# Tuning a minibinder against the endoribonuclease YbeY

A glutamate on a strand stands out at this site on endoribonuclease YbeY from Mycoplasmatota, an acidic group among aromatic rings and greasy helical side chains. The starting binder, 71 residues long, met this surface with its third and fourth helices and its terminal loop. All structures and binding effects here are model predictions, so experiments could tell a different story.

Target sequence: MENNLNLCNQTNYRFRYKKDFQNILDEIALFFKEKLPLELDLNIVDNILIKKISKQYYKKDKETDVLSFPSELANMKNALGFFHIGEIFLNYEKVILQAKEYNHSLKREFCYLFTHGIIHLYGYDHVKENEAKEMNAIVESIMQKLNIKRRK

Starting binder: MTELEKEVVAFLDEYSDNNEVMLIFFRSLSDEELYDFVVALRRVSEQGGKEMKRKVKAAYRVVSRRGLRPN

Structure prediction before any mutation:
Amino acid sequence: MENNLNLCNQTNYRFRYKKDFQNILDEIALFFKEKLPLELDLNIVDNILIKKISKQYYKKDKETDVLSFPSELANMKNALGFFHIGEIFLNYEKVILQAKEYNHSLKREFCYLFTHGIIHLYGYDHVKENEAKEMNAIVESIMQKLNIKRRK
Amino acid sequence: MTELEKEVVAFLDEYSDNNEVMLIFFRSLSDEELYDFVVALRRVSEQGGKEMKRKVKAAYRVVSRRGLRPN
């Protein structure tokens, strides 16, 4: 049973972390004990596009690092035979700035935000009451299992 | 092939390249009608060739966004 990461790079940025992101998706499936293959749509975007999407769907006209949209298909997973958890828009420009600011590698910052974006999608399906502490603990558990460490 | 599955094939042949039209259509359906349509999409995809599978995949992406409404 294979989890499917559908990556679309809508930028000229050379995104290098597709395999790392696939490993993250696989670990998330194990963590939540999923019985159906996961499907996730990932879009690599820039400041301009993510600002447009944020304004259109959240009434916010600002640059952000990640947007996560739950999927209407998630409620039909048993009929479909796969679990489409949602769609993530990941702003590579913001990631680069944040990696510098936090003294993280690009790999660490990309992987952290991607994982966090997925855990947010699970908050609509599995977690009734989200605390930032609990979500951060899950994200760090995934990072540690994949040996994706903070610098230093 | 069921009557709904035939309707799905015709729909995809005409509209699979037009996400805006497909979204309007899916938003016009009740939840029960959407469920039946999605099940038919899956069956058409399983029976179809490579081109049909690609059209169904395009439709899935539009369905996944049905609940997102612009302000």
């Amino acid at each position: 049973m294979e989890n499917n990461l559908n990556l679309c790079n809508q930028t000229n940025y050379r995104f290098r972390y597709k395999k790392d992101f696939q490993n993250i998706l696989d670990e998330i499936a194990l963590f939540f004990k999923e019985k159906l293959p996961l499907e996730l749509d990932l879009n690599i975007v820039d400041n301009i596009l993510i600002k447009k999407i944020s304004k259109q769907y959240y009434k916010k006209d600002k640059e952000t690092d990640v947007l996560s949209f739950p999927s209407e298909l998630a409620n039909m997973k048993n009929a479909l035979g796969f679990f489409h958890i949602g769609e993530i828009f990941l702003n590579y420009e913001k990631v680069i700035l944040q990696a510098k600011e936090y003294n993280h590698s690009l790999k660490r910052e990309f992987c952290y935000l991607f994982t966090h974006g997925i855990i947010h999608l699970y908050g609509y399906d599995h977690v009734k009451e989200n605390e930032a502490k609990e979500m951060n603990a899950i994200v760090e558990s995934i990072m540690q299992k994949l040996n994706i460490k903070r610098r230093k | 092939m069921t009557e709904l599955e035939k309707e799905v094939v015709a729909f995809l042949d005409e509209y699979s390249d037009n996400n805006e039209v497909m979204l309007i259509f899916f938003r016009s359906l009740s939840d029960e009608e959407l469920y039946d349509f999605v099940v038919a999409l899956r069956r058409v995809s399983e029976q179809g060739g490579k081109e049909m599978k690609r059209k169904v995949k395009a439709a899935y992406r539009v369905v996944s966004r049905r609940g997102l409404r612009p302000n």

Each variant was built on the best design so far, called the working design, and compared with it. Every change was made in the binder.

## 1. Leu68Tyr

Leu68, in the terminal loop, rested against target Tyr57 and Phe69. Tyrosine there was predicted to stabilize the complex and was kept. It preserved both contacts and added a hydrogen bond to target Glu87, probably suiting a spot with both aromatic and acidic neighbors.

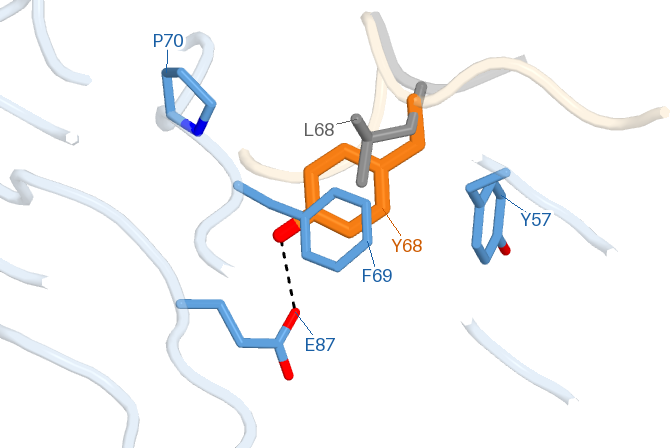
Leu68Tyr near target Tyr57, Phe69 and Glu87, with the old side chain gray, the new one orange and target residues blue. Dashes in these pictures mark polar contacts in a single prediction; the discussion ignores those that don't recur across predictions.

## 2. Tyr68Phe and Pro70Ser

Tyr68 held that hydrogen bond, while binder Pro70 only grazed target Gln56 and Tyr57. The variant scored below the working design. Phe68 kept the aromatic packing but could not bond to Glu87, Ser70 found no lasting partner, and binder Asn71 lost its backbone bond to Gln56. Either change could have been responsible.

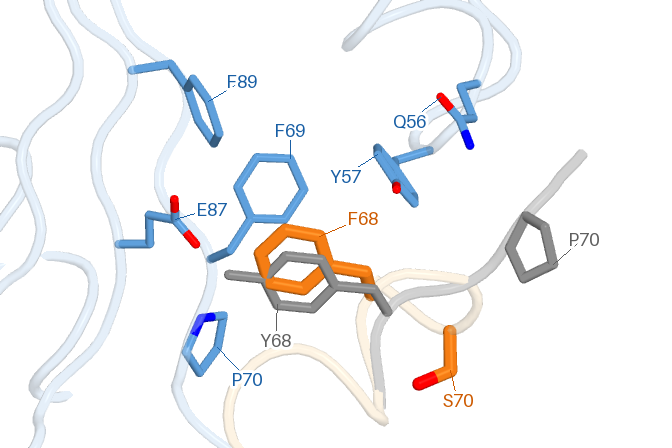
Tyr68Phe and Pro70Ser with target Gln56, Tyr57, Phe69 and Glu87.

## 3. Ser64Ala

Ser64, in helix 4, lay against target Leu73 and shared a backbone hydrogen bond with target Glu72. Predicted affinity was essentially unchanged, and serine stayed. Alanine made the same contacts, suggesting that the hydroxyl contributed little.

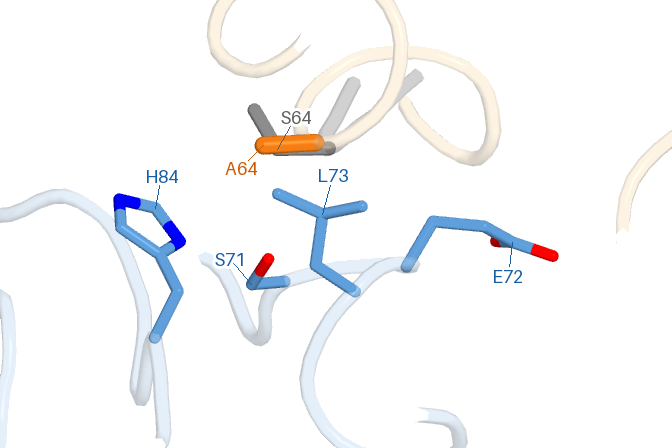
Ser64Ala beside target Glu72 and Leu73.

## 4. Leu34Glu

Leu34, in helix 3, leaned on target Met76. Glutamate was predicted to destabilize the complex severely. It left Met76 and sat against target Glu72, likely trading hydrophobic contact for charge repulsion.

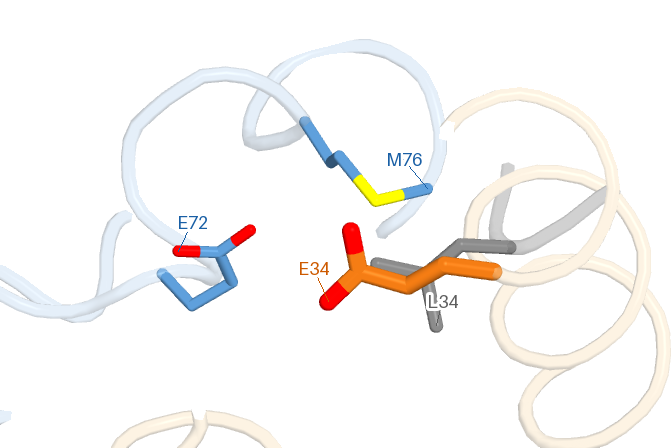
Leu34Glu with target Glu72 and Met76.

## 5. Arg42Trp and Tyr60Asn

Arg42, in helix 3, hydrogen-bonded to the backbone of target Ala79 and touched target Leu80. Tyr60, in helix 4, covered target Leu73, Leu80 and Phe82. Together the changes scored far below the working design. The model could not place this binder reliably, so neither new side chain could be judged.

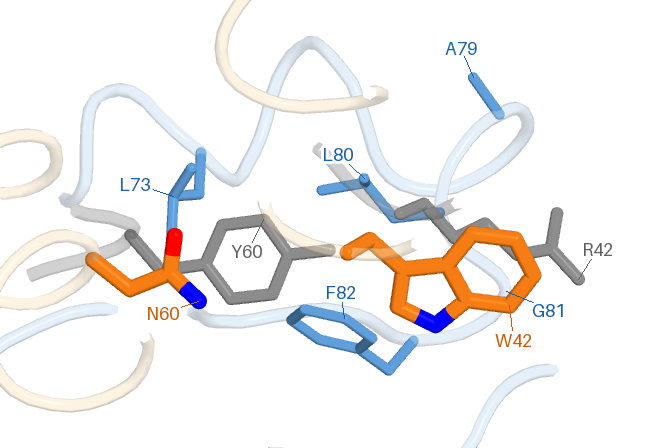
Arg42Trp and Tyr60Asn with target Leu73, Ala79, Leu80 and Phe82.

## 6. Glu32Ser and Arg42Lys

Glu32, in helix 3, had no consistent target partner, whereas Arg42 engaged target Ala79 and Leu80. Predicted affinity was higher, and both changes were carried forward. Lys42 reproduced arginine's contacts and Ser32 made no lasting ones, leaving the gain unexplained.

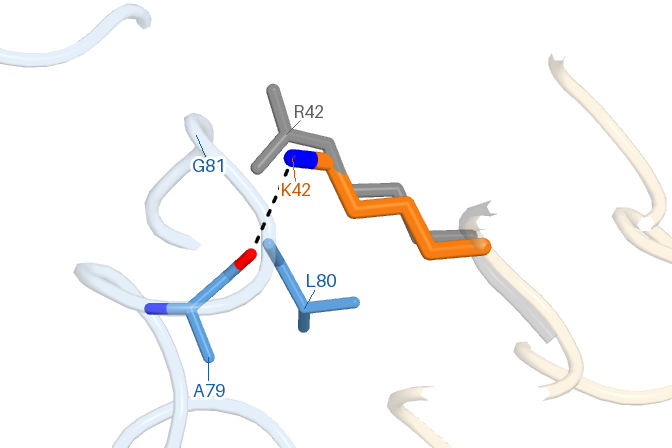
Arg42Lys near target Ala79 and Leu80.

## 7. Tyr68Trp

Tyr68 now touched target Tyr57, Phe69 and Glu87, hydrogen-bonding to the last. Tryptophan scored above it and joined the working design. The indole kept all three neighbors, reached target Phe89 and hydrogen-bonded to the backbone of target Pro70 instead of Glu87. Its broader face probably covered this aromatic patch more fully.

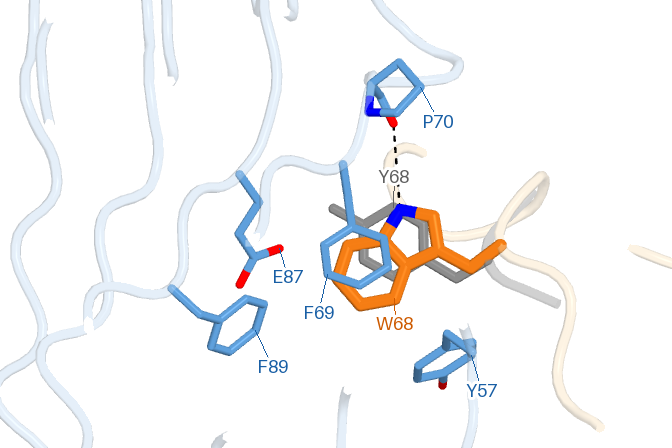
Tyr68Trp among target Tyr57, Phe69, Pro70, Glu87 and Phe89.

## 8. Trp68Val

Trp68 spanned that patch and bonded to target Pro70. With valine, predicted affinity was much lower. Only the contacts with target Tyr57 and Phe69 survived, and binder Arg61 lost a salt bridge to target Glu87. Valine was presumably too short, and its side chain cannot hydrogen-bond.

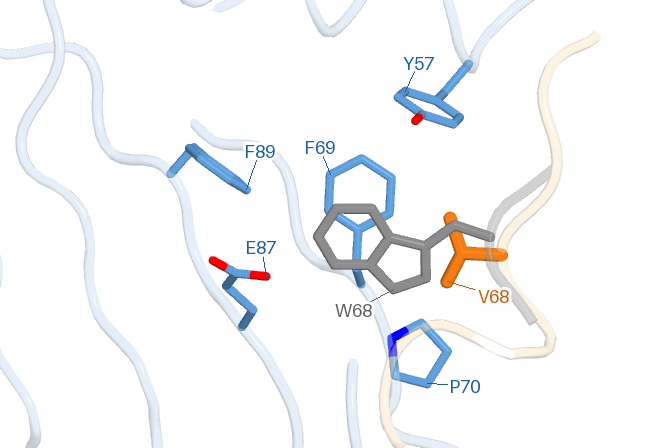
Trp68Val with target Tyr57, Phe69, Pro70, Glu87 and Phe89.

## 9. Lys42Arg and Tyr60Trp

Lys42 engaged target Ala79 and Leu80, and Tyr60 lay over target Leu73, Leu80 and Phe82. The pair was predicted to destabilize the complex strongly. Arg42 added a bond to the Leu80 backbone and Trp60 kept tyrosine's partners, but binder Trp68 lost its hydrogen bond. The larger ring may have shifted the binder, although the two changes could not be separated.

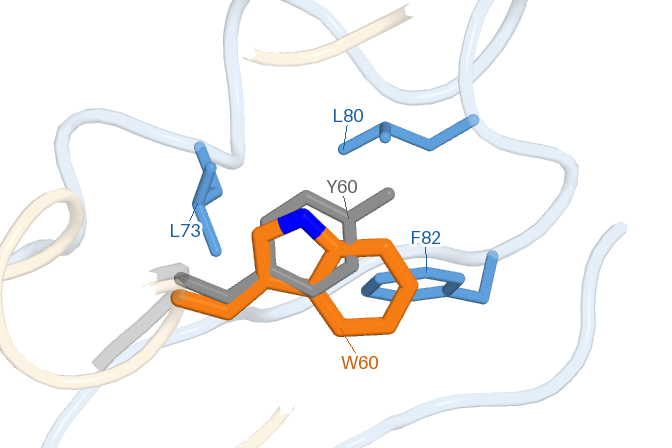
Tyr60Trp against target Leu73, Leu80 and Phe82.

## 10. Arg61Tyr and Ser64Gln

Arg61, in helix 4, formed a salt bridge with target Glu87, while Ser64 contacted target Ser71, Glu72 and Leu73. This variant scored below the working design. Both new residues hydrogen-bonded to Glu87, with Tyr61 also touching target Asp41 and Gln64 reaching target His84. These gains apparently did not repay the loss of the salt bridge and of binder Trp68's hydrogen bond.

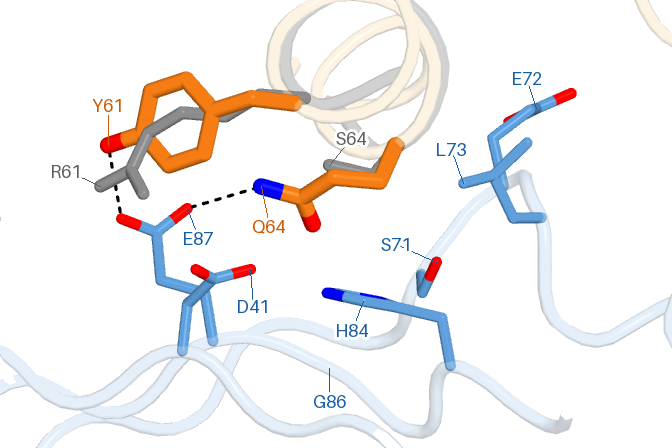
Arg61Tyr and Ser64Gln near target Asp41, Glu72, His84 and Glu87.

## 11. Arg69Val

Binder Arg69, in the loop, only brushed target Tyr57. Valine left predicted affinity about level and was not adopted. It was equally peripheral, which probably explains the indifference, though binder Leu34 gained contact with target Glu72.

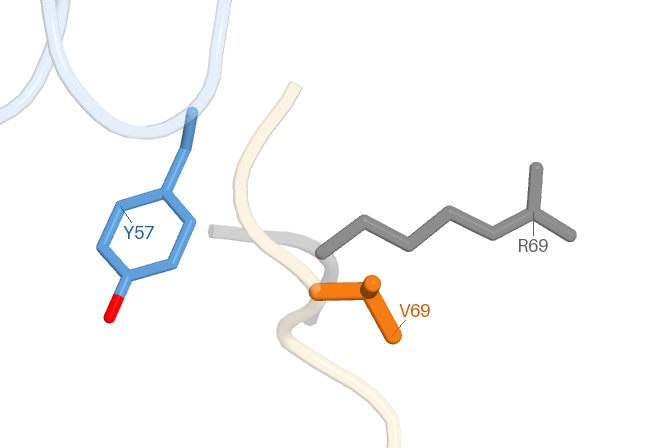
Arg69Val beside target Tyr57.

## 12. Lys42Arg and Trp68His

Lys42 bonded to the backbone of target Ala79, and Trp68 covered the aromatic patch. Predicted affinity came out far lower. Arg42 matched lysine's contacts, and binder Arg61 picked up packing against target Asp41. His68 still bonded to target Pro70 but no longer reached target Glu87 or Phe89. The smaller ring was a plausible cause, though it was not tested alone.

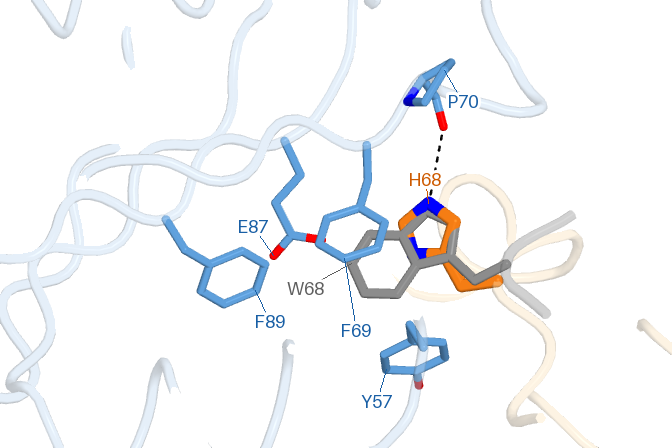
Trp68His with target Tyr57, Phe69, Pro70, Glu87 and Phe89.

## 13. Lys42Glu

Lys42 touched target Leu80 and donated a hydrogen bond to the backbone of target Ala79. Reversing its charge was predicted to destabilize the complex greatly. Glu42 kept the packing but lost the bond, and binder Trp68 lost its own. A backbone carbonyl needs a donor, so glutamate's inability to supply one likely mattered.

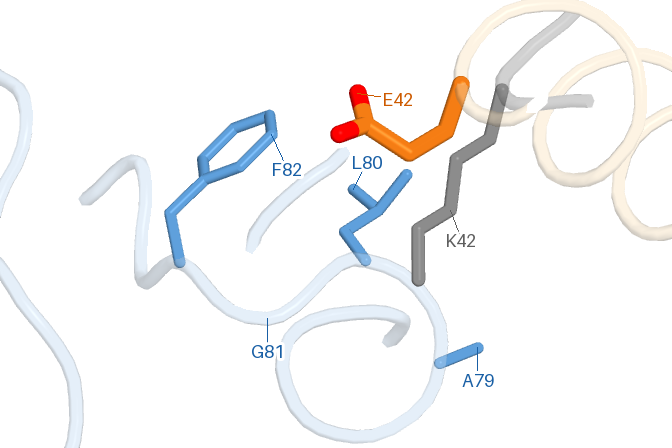
Lys42Glu near target Ala79 and Leu80.

## 14. Tyr60Leu and Arg65Met

Tyr60 bridged target Leu73, Leu80 and Phe82, and Arg65, also in helix 4, paired with the charge of target Glu87. The variant scored well below the working design. Leu60 reached only Leu73, and Met65 merely skimmed target Tyr57. Reduced hydrophobic coverage and the missing Glu87 interaction may both have contributed.

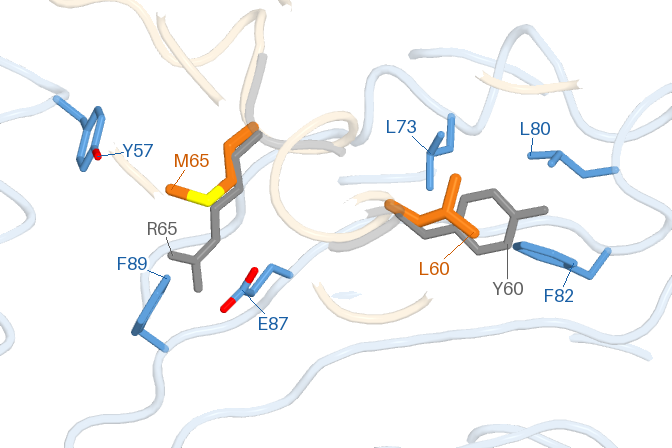
Tyr60Leu and Arg65Met with target Tyr57, Leu73, Leu80, Phe82 and Glu87.

## 15. Arg65Trp and Pro70Lys

Arg65 made its salt bridge with target Glu87, and binder Pro70 had only glancing contact with target Gln56 and Tyr57. These changes were predicted to stabilize the complex, and both were kept. Trp65 hydrogen-bonded to Glu87, while Lys70 had no regular partner. Binder Leu34 and Val63 gained packing against target Glu72, as did Arg61 against target Asp41. This hinted at a snugger fit, attributable to neither change alone.

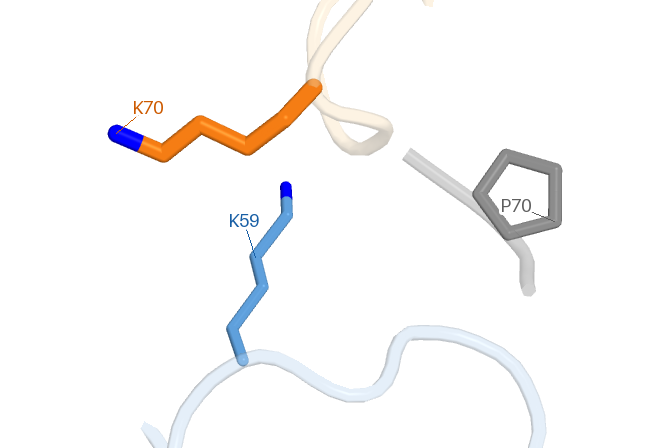
Pro70Lys near target Lys59, with the old binder laid onto the new pose.

## 16. Tyr35Glu

Tyr35, in helix 3, rested on target Met76 and Ala79. Predicted affinity was lower with glutamate. It retained only Met76, and binder Val63 left target Glu72, although Lys42 gained a bond to the backbone of target Leu80. A carboxylate probably suited this nonpolar surface less than a ring did.

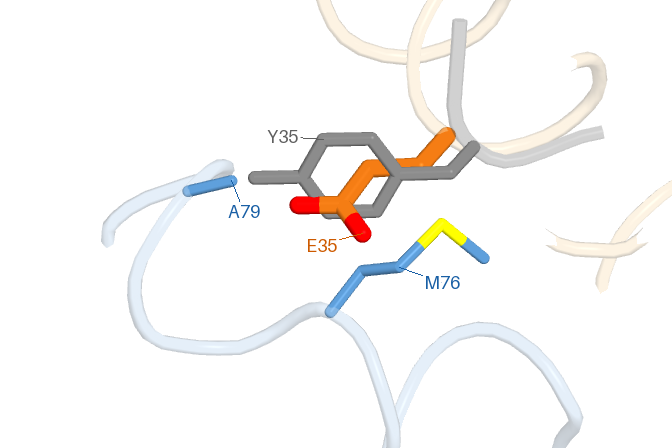
Tyr35Glu with target Met76 and Ala79.

## 17. Arg66Tyr and Lys70Arg

Arg66, in helix 4, lay against target Glu72 and formed a salt bridge with it, while Lys70 had no steady contact. The pair scored far below the working design. No trustworthy binding arrangement emerged, so losing the salt bridge remained only a possible explanation.

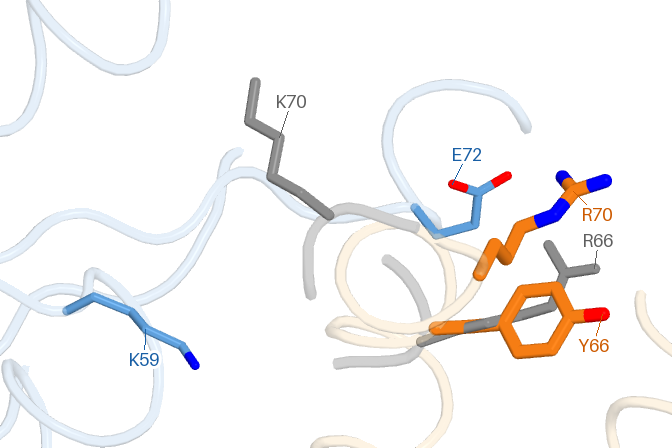
Arg66Tyr and Lys70Arg with target Lys59 and Glu72.

## 18. Arg61Phe

By now Arg61 formed salt bridges with both target Asp41 and Glu87. Phenylalanine was predicted to destabilize the complex sharply. It simply rested on Asp41, and binder Trp68 lost its hydrogen bond. A nonpolar ring presumably left both acids poorly compensated.

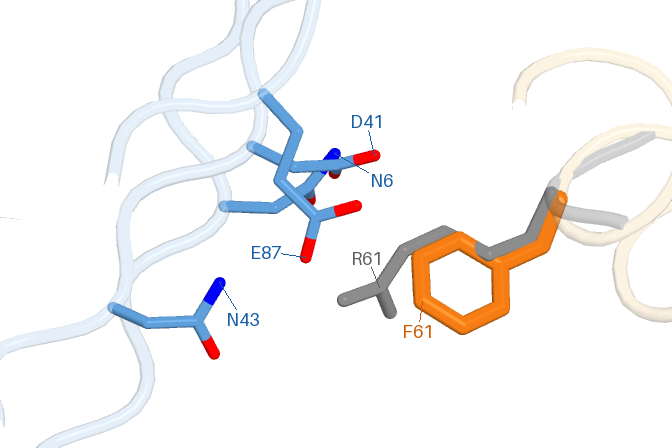
Arg61Phe near target Asp41 and Glu87.

## 19. Arg61Tyr

The same arginine, bridging target Asp41 and Glu87, was changed to tyrosine alone. Predicted affinity was far lower. Tyr61 touched and hydrogen-bonded to Glu87 but left Asp41. Binder Lys42 and Trp65 gained contacts, while Val38, Val63 and Trp68 each lost one. As with phenylalanine, the likely problem was the missing positive charge.

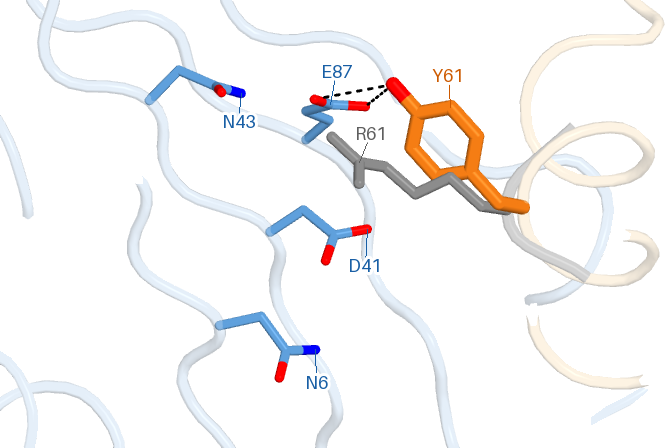
Arg61Tyr near target Asp41 and Glu87.

## The overall best design

Variant 15 was the best, carrying Glu32Ser, Arg42Lys, Arg65Trp, Leu68Trp and Pro70Lys. It scored far above the starting binder, and its interface was predicted with confidence.

Final binder: MTELEKEVVAFLDEYSDNNEVMLIFFRSLSDSELYDFVVALKRVSEQGGKEMKRKVKAAYRVVSWRGWRKN

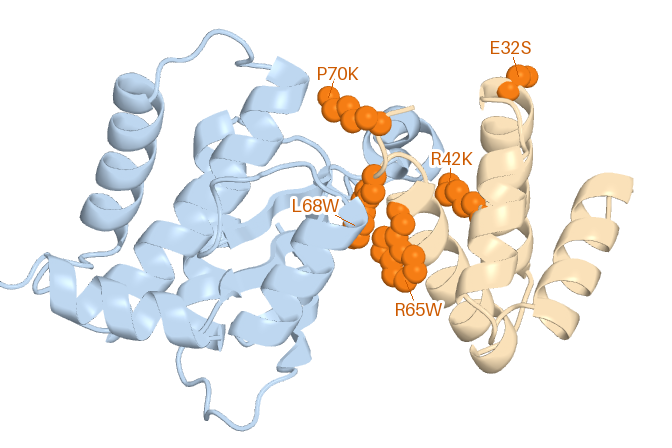
The final complex, with the target pale blue, the binder pale orange and side chains that differ from the start as orange spheres.

## What this target wants from a binder

The predictions favor nonpolar coverage of target Leu73, Met76, Ala79, Leu80 and Phe82, supplied by binder Leu34, Tyr35, Val38 and Tyr60. Every replacement of Tyr60 lost ground, though each came with a second change. At binder position 68 they favor tryptophan, which spanned the aromatic patch and bonded to the target backbone.

Among the polar contacts, they favor arginine at binder position 61, between target Asp41 and Glu87, and a positively charged donor such as lysine at 42. Less certainly, they favor keeping Arg66 beside target Glu72 and a hydrogen-bond donor at 65 facing Glu87. Binder position 64 tolerated alanine, and 69 tolerated valine.

The changes to avoid, by these predictions, are glutamate at binder positions 34, 35 or 42, a neutral ring at 61, and a small side chain at 68.